# Reshaping a minibinder against an SRPBCC domain protein

The target was an SRPBCC domain-containing protein from Planctomycetia, possibly a single domain of the full protein.

Target sequence: MSELKTFEIGCVQYELEIEIKADRTVVWKALIEQPDRWWLPDFRMVDEASTVEFDVRPGGHGLIESRDGGGFLVWYTIQFYQPDEFKIYLVGNVAPDWGGPSTSNLCLSLDRRGDGSVLKLSDTHHGHVSEAYMGSLKDGWAKLFGEGLRRHVESVD

Starting minibinder, 67 residues: SVVYPPWELMYMASMSPEEFRAMVEAMSPEQRRQLDEFLADQLENGEFPTDHMRRIVQKVYDKLQAL

The target's site combined a loop running from P41 to E48, a helical stretch from A132 to L144, the strand residue W75 and a patch around W98. The binder met it mainly with helices 1 and 4 and the loops leading into them.

Every structure and binding effect here was computed, and none was measured. Each design was built on and compared with the working design, meaning the best one so far.

## Design 1: W7I

Replacing W7 in the binder's helix 1 with isoleucine left predicted binding essentially unchanged. The tryptophan had rested against target F43, W75, S136, L137, G140 and W141 and hydrogen-bonded to the S136 backbone. The smaller isoleucine reached only Y133, L137 and W141. The contacts did not explain why this cost so little. W7 stayed.

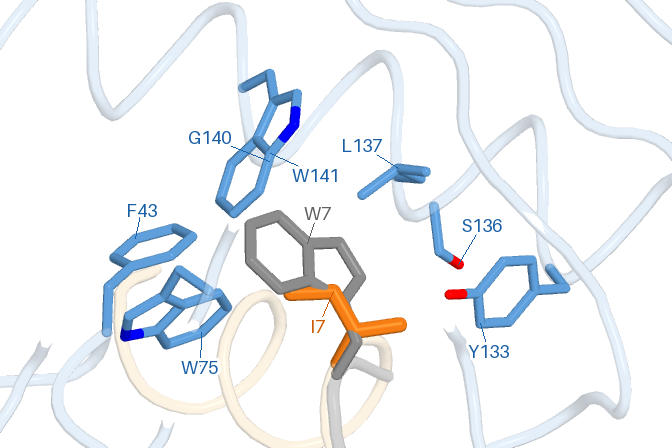
W7I near target F43, W75, L137 and W141, with the old side chain gray, the new one orange and target residues blue. Throughout, dashed lines are the polar contacts of just the one model drawn; some don't hold up in repeat predictions, and the text doesn't count them.

## Design 2: S14D

With S14D, predicted binding was sharply reduced, and no reliable bound arrangement emerged. The helix 1 serine had fitted against target F43 and K143. Aspartate might seem a natural partner for that lysine, but it probably needed more room than the spot offered.

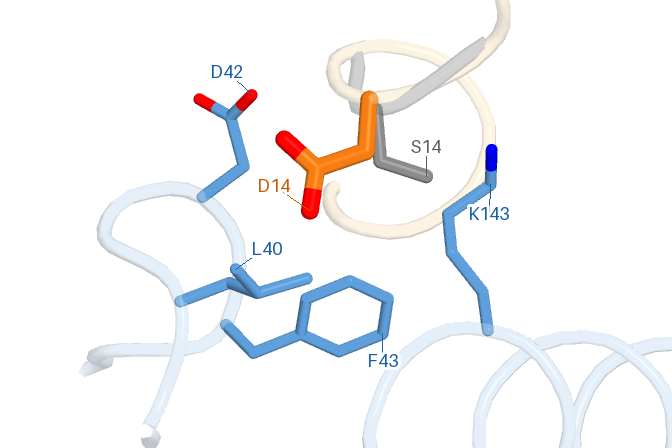
S14D laid onto the earlier design's pose, beside target D42, F43 and K143.

## Design 3: K59N

K59N, in helix 4, made no real difference to predicted binding. The lysine had formed a salt bridge with target D42, while the shorter, neutral asparagine found no lasting partner. That bridge appeared dispensable, although the working design kept it.

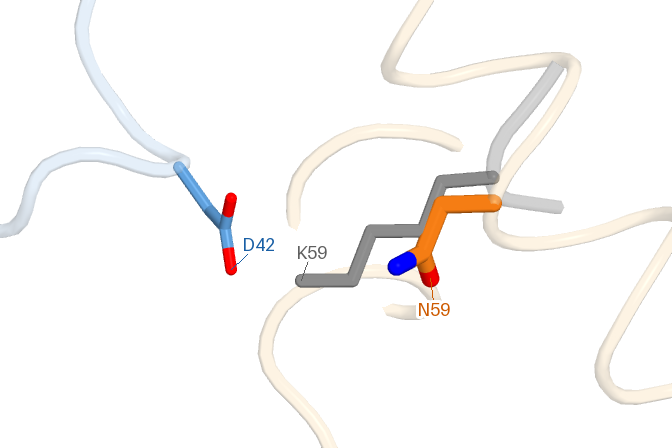
K59N and target D42.

## Design 4: Y11F, S14E, H52F

Together, Y11F, S14E and H52F were computed to be highly unfavorable, leaving the binder's placement uncertain. Y11 had lain against target S136, D139 and G140, and S14 against F43 and K143. H52, in helix 4, had hydrogen-bonded to the target backbone at P41 and R44, which a phenylalanine side chain cannot do. No single replacement could be blamed.

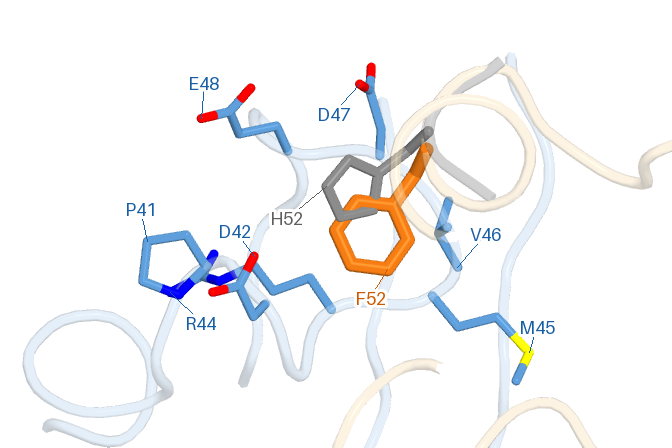
H52F laid onto the earlier design's pose, by the target loop from P41 to E48.

## Design 5: P5V

Predicted binding was improved by P5V, in the loop before helix 1. Valine touched the same target residues as proline: W98, G99 and Y133. Its branched hydrocarbon may have fitted the aromatic patch better, or it may have freed the backbone, but the contacts did not settle this. It became the working design.

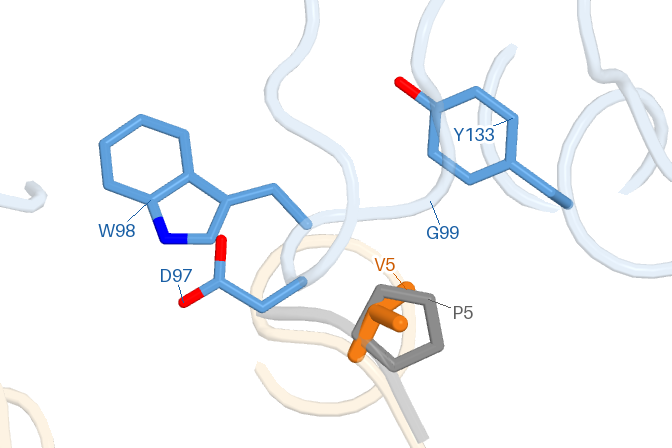
P5V among target D97, W98, G99 and Y133.

## Design 6: E8R

E8R greatly reduced predicted binding, and the complex could not be modelled with confidence. In the working design, this helix 1 glutamate only grazed target A132, Y133 and S136. The replacement added length and reversed the charge, but such light contacts offered little explanation for the loss.

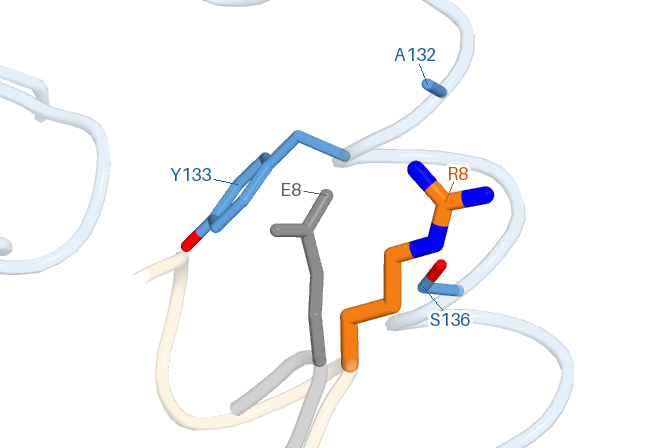
E8R beside target A132, Y133 and S136.

## Design 7: E8Q, Y11Q, H52F

The combination of E8Q, Y11Q and H52F was also computed to be strongly unfavorable, with no dependable binding geometry. It removed the charge at binder position 8, the ring lying over target D139 and G140, and the histidine that bonded to the target loop. H52F was shared with design 4, making it a suspect, though it was never tested alone.

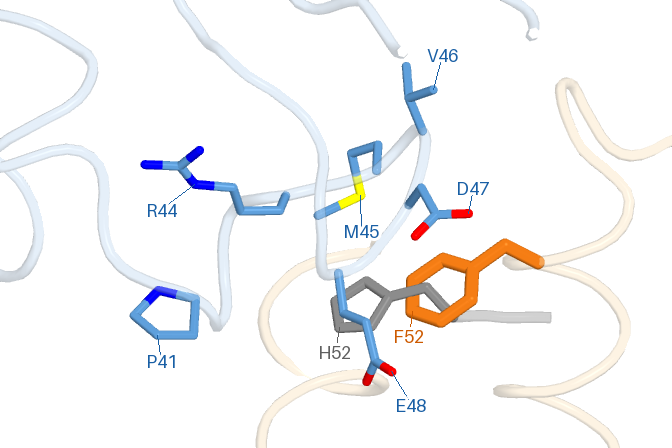
H52F with target P41, R44, M45, D47 and E48.

## Design 8: M15A

Trimming the binder's loop residue M15 to alanine reduced predicted binding. Both side chains merely brushed target K143, and binder S14 even gained a backbone hydrogen bond to that lysine. The contacts left the decline unexplained, and M15 stayed.

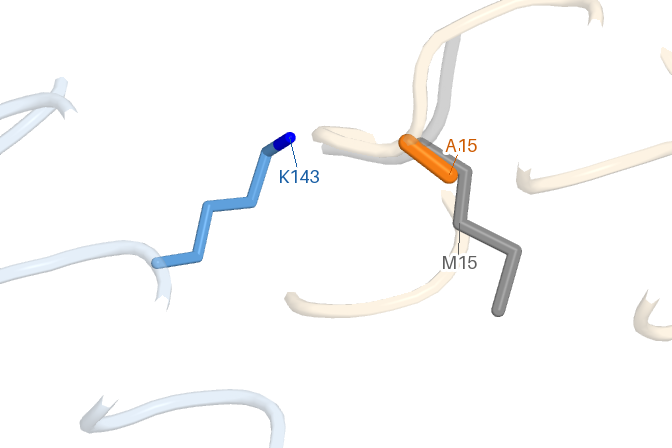
M15A near target K143.

## Design 9: W7I

W7I, now made alongside V5, reduced predicted binding. Isoleucine touched only target Y133 and L137, missing the W141 contact it had kept in design 1, and binder A13 lost touch with target D42. Tryptophan's broad ring seemed to fill this hydrophobic region more completely, although its advantage depended on the rest of the binder.

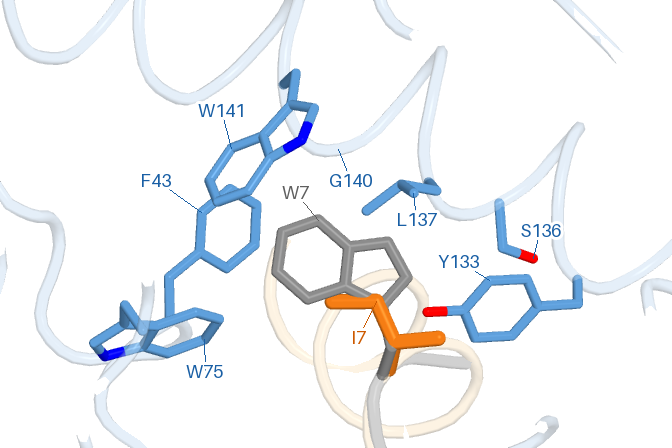
W7I amid target F43, W75, Y133, L137 and W141.

## Design 10: S14N

Predicted binding fell steeply with S14N, and no trustworthy complex was found. Asparagine is about the size of aspartate but neutral, so charge alone was unlikely to explain design 2. The space serine occupied against target F43 and K143 probably admitted only a small side chain.

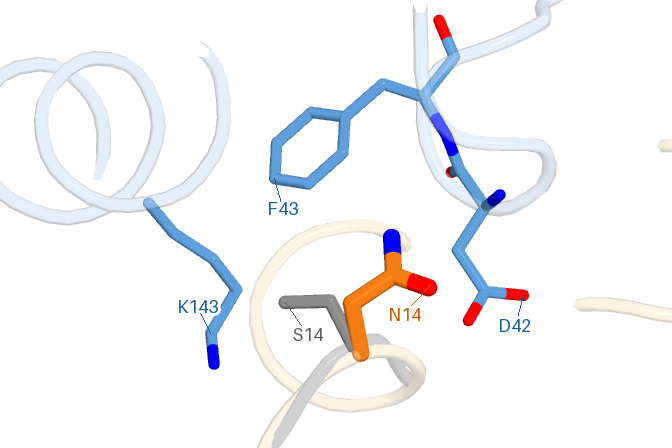
S14N laid onto the earlier design's pose, next to target D42, F43 and K143.

## Design 11: A13P

A13P was computed to be very unfavorable and left the binder without a well-defined position. Alanine had sat against target D42. Proline lacks the amide hydrogen that helices rely on, so it may have distorted helix 1, which carried much of the interface.

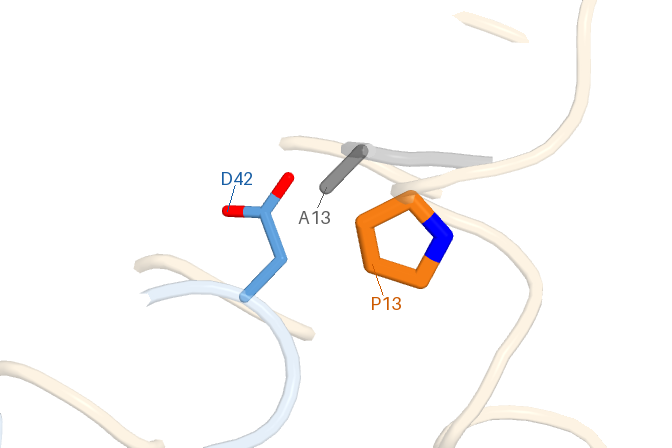
A13P and target D42.

## Design 12: V5D, S16T, E47D

With the binder loop replacements V5D, S16T and E47D, predicted binding was heavily reduced and no convincing complex formed. Neither S16 nor E47 had held a stable contact with the target. V5D was the likeliest cause, though not isolated, since it brought a charge to the nonpolar contact with target W98, G99 and Y133.

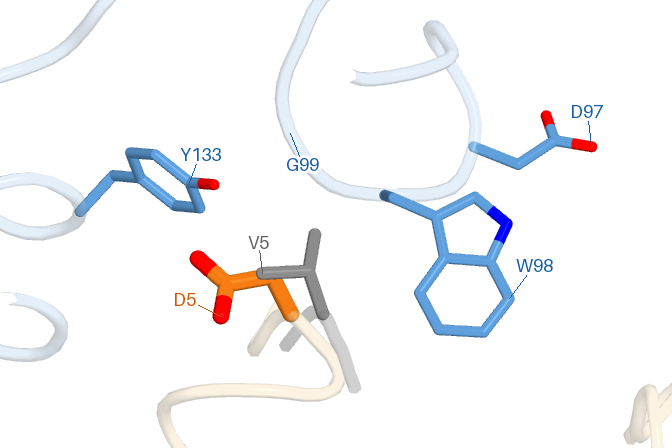
V5D by target D97, W98, G99 and Y133.

## Design 13: P6M, W7F, S14A

Making P6M, W7F and S14A together in helix 1 reduced predicted binding. Methionine kept proline's contact with target M45 but lost W98. Phenylalanine retained most of tryptophan's hydrophobic partners but, lacking a ring NH, gave up the hydrogen bond to target S136. Alanine still met target F43 and K143, consistent with a small residue fitting there. The separate costs remained unknown.

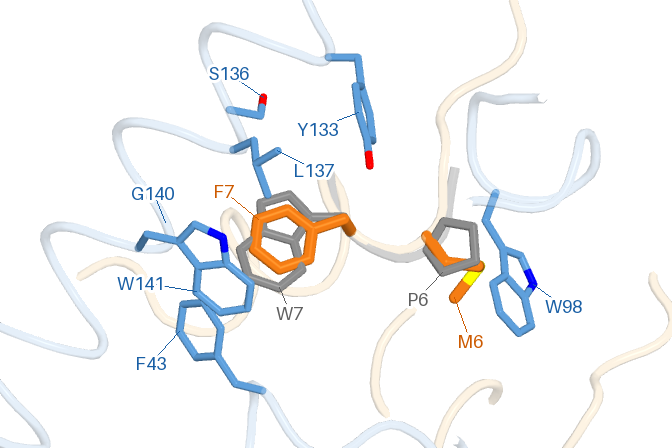
W7F and P6M with target F43, W98, S136, L137 and W141.

## Design 14: Y11M

Y11M proved unfavorable for predicted binding. Methionine preserved tyrosine's contacts with target D139 and G140 and added F43, while binder A13 came away from target D42. Reaching F43 was evidently not enough, perhaps because the flexible chain was costly to hold in place.

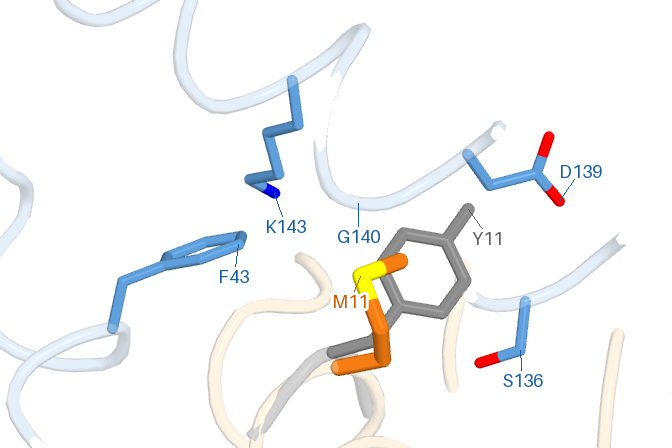
Y11M near target F43, D139 and G140.

## Design 15: V5A, E8D, K59G

Predicted binding was reduced by V5A, E8D and K59G. Alanine kept target W98 and Y133 but no longer reached G99. Aspartate gained a hydrogen bond to target S136, while glycine lost the salt bridge to D42 and may have loosened helix 4. The new bond did not rescue the combination.

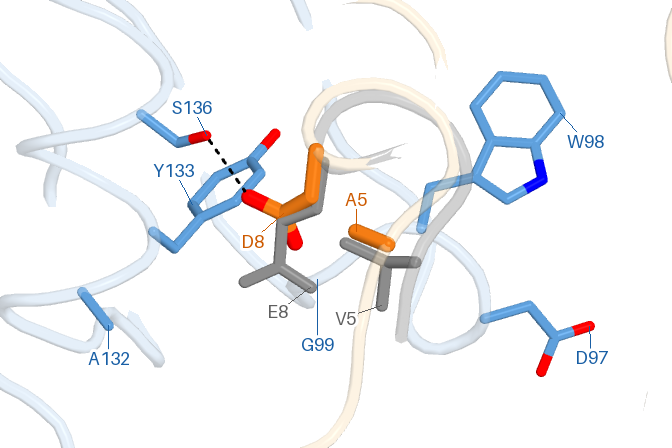
V5A and E8D with target W98, G99, Y133 and S136.

## Design 16: Y11L

Y11L improved predicted binding. Where tyrosine had covered target D139 and G140, leucine met F43, S136 and D139. Binder W7 also reached target L144, and binder P49 met target M45. Since methionine had touched F43 too, leucine's advantage may have come from its compact, branched shape letting the interface settle. This became the working design.

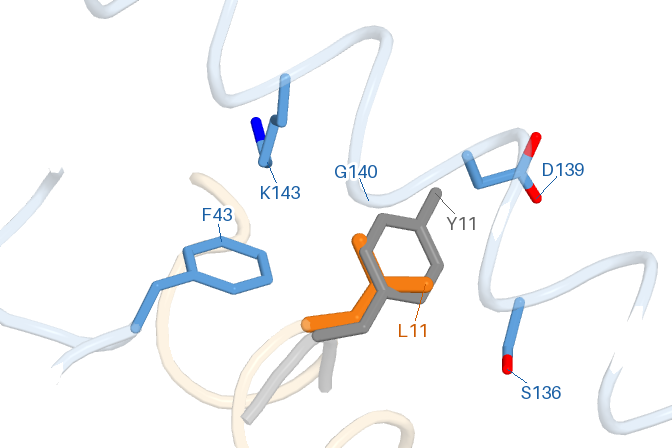
Y11L among target F43, S136, D139 and G140.

## Design 17: R55Y

After R55Y in helix 4, predicted binding was about the same. Arginine's salt bridge with target E48 gave way to a glancing contact between tyrosine and target D42. As with K59, an individual charge pair seemed to matter little. R55 was retained.

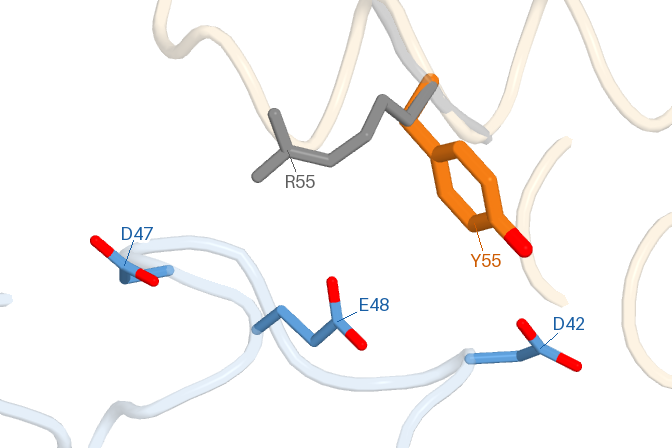
R55Y near target D42, D47 and E48.

## Design 18: E8N

E8N was computed to be markedly unfavorable. Asparagine hydrogen-bonded to target S136, which glutamate had only skimmed, but binder W7 lost target L144 and binder P49 lost target M45. The new bond may have shifted the binder, although the contacts did not fully account for so large a drop.

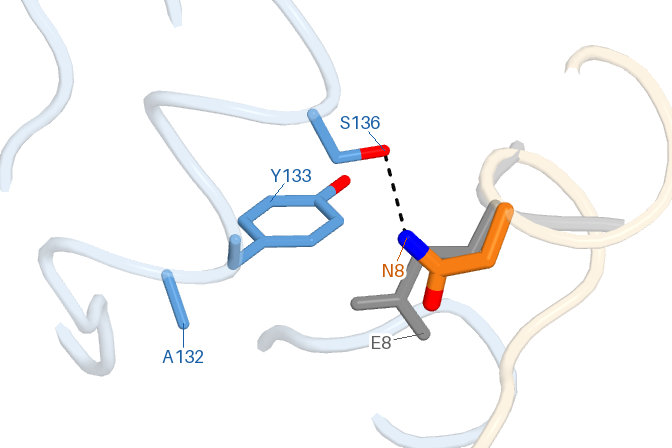
E8N beside target A132, Y133 and S136.

## Design 19: M15Y, E19P, H52Q

Combining M15Y, E19P and H52Q improved predicted binding. Tyrosine lightly touched target D139 as well as K143. Proline, in helix 2, removed a salt bridge with target K143, but also a like-charge approach to target E147.

Glutamine kept histidine's hydrogen bond to the target R44 backbone, traded the one at P41 for one at E48, and leaned on M45. Its flexible amide plausibly suited the loop's exposed backbone. No replacement could be credited individually, and all three were carried forward.

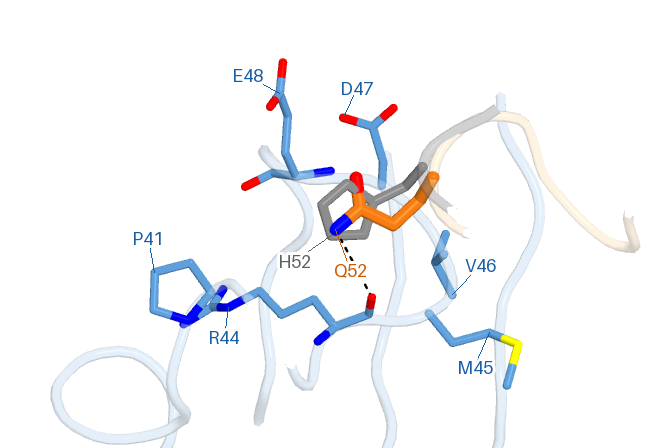
H52Q against target P41, R44, M45, D47 and E48.

## What the target wants from a binder

Design 19 was the best overall, carrying P5V, Y11L, M15Y, E19P and H52Q. Its interface was modelled with confidence, and its predicted binding was greatly improved over the start.

Final sequence: SVVYVPWELMLMASYSPEPFRAMVEAMSPEQRRQLDEFLADQLENGEFPTDQMRRIVQKVYDKLQAL

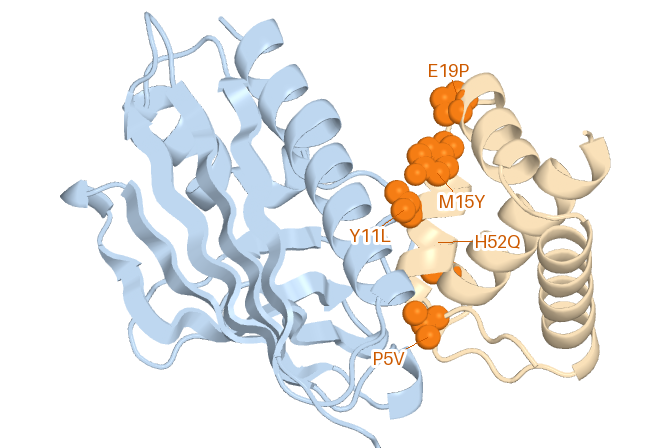
The final complex, with the target pale blue, the binder pale orange and side chains that differ from the start as orange spheres.

The predictions favored a largely hydrophobic face on and just before the binder's helix 1. Valine at position 5 and proline at 6 met target W98. Tryptophan at 7 spanned target F43, W75, L137, W141 and L144 while bonding to the S136 backbone, M10 covered target F43 and M45, and leucine was the preferred residue at 11.

Along the target's P41 to E48 loop, the models favored hydrogen bonds to the backbone, supplied by binder T50 and Q52, with binder M53 against target M45. The salt bridges from binder positions 55 and 59 each appeared optional.

The predictions argued against enlarging binder S14, putting proline at 13, trimming position 15 to alanine or replacing E8, despite its slight contact. Aspartate at 5 and phenylalanine at 52 also looked best avoided, although both were tested only in combinations.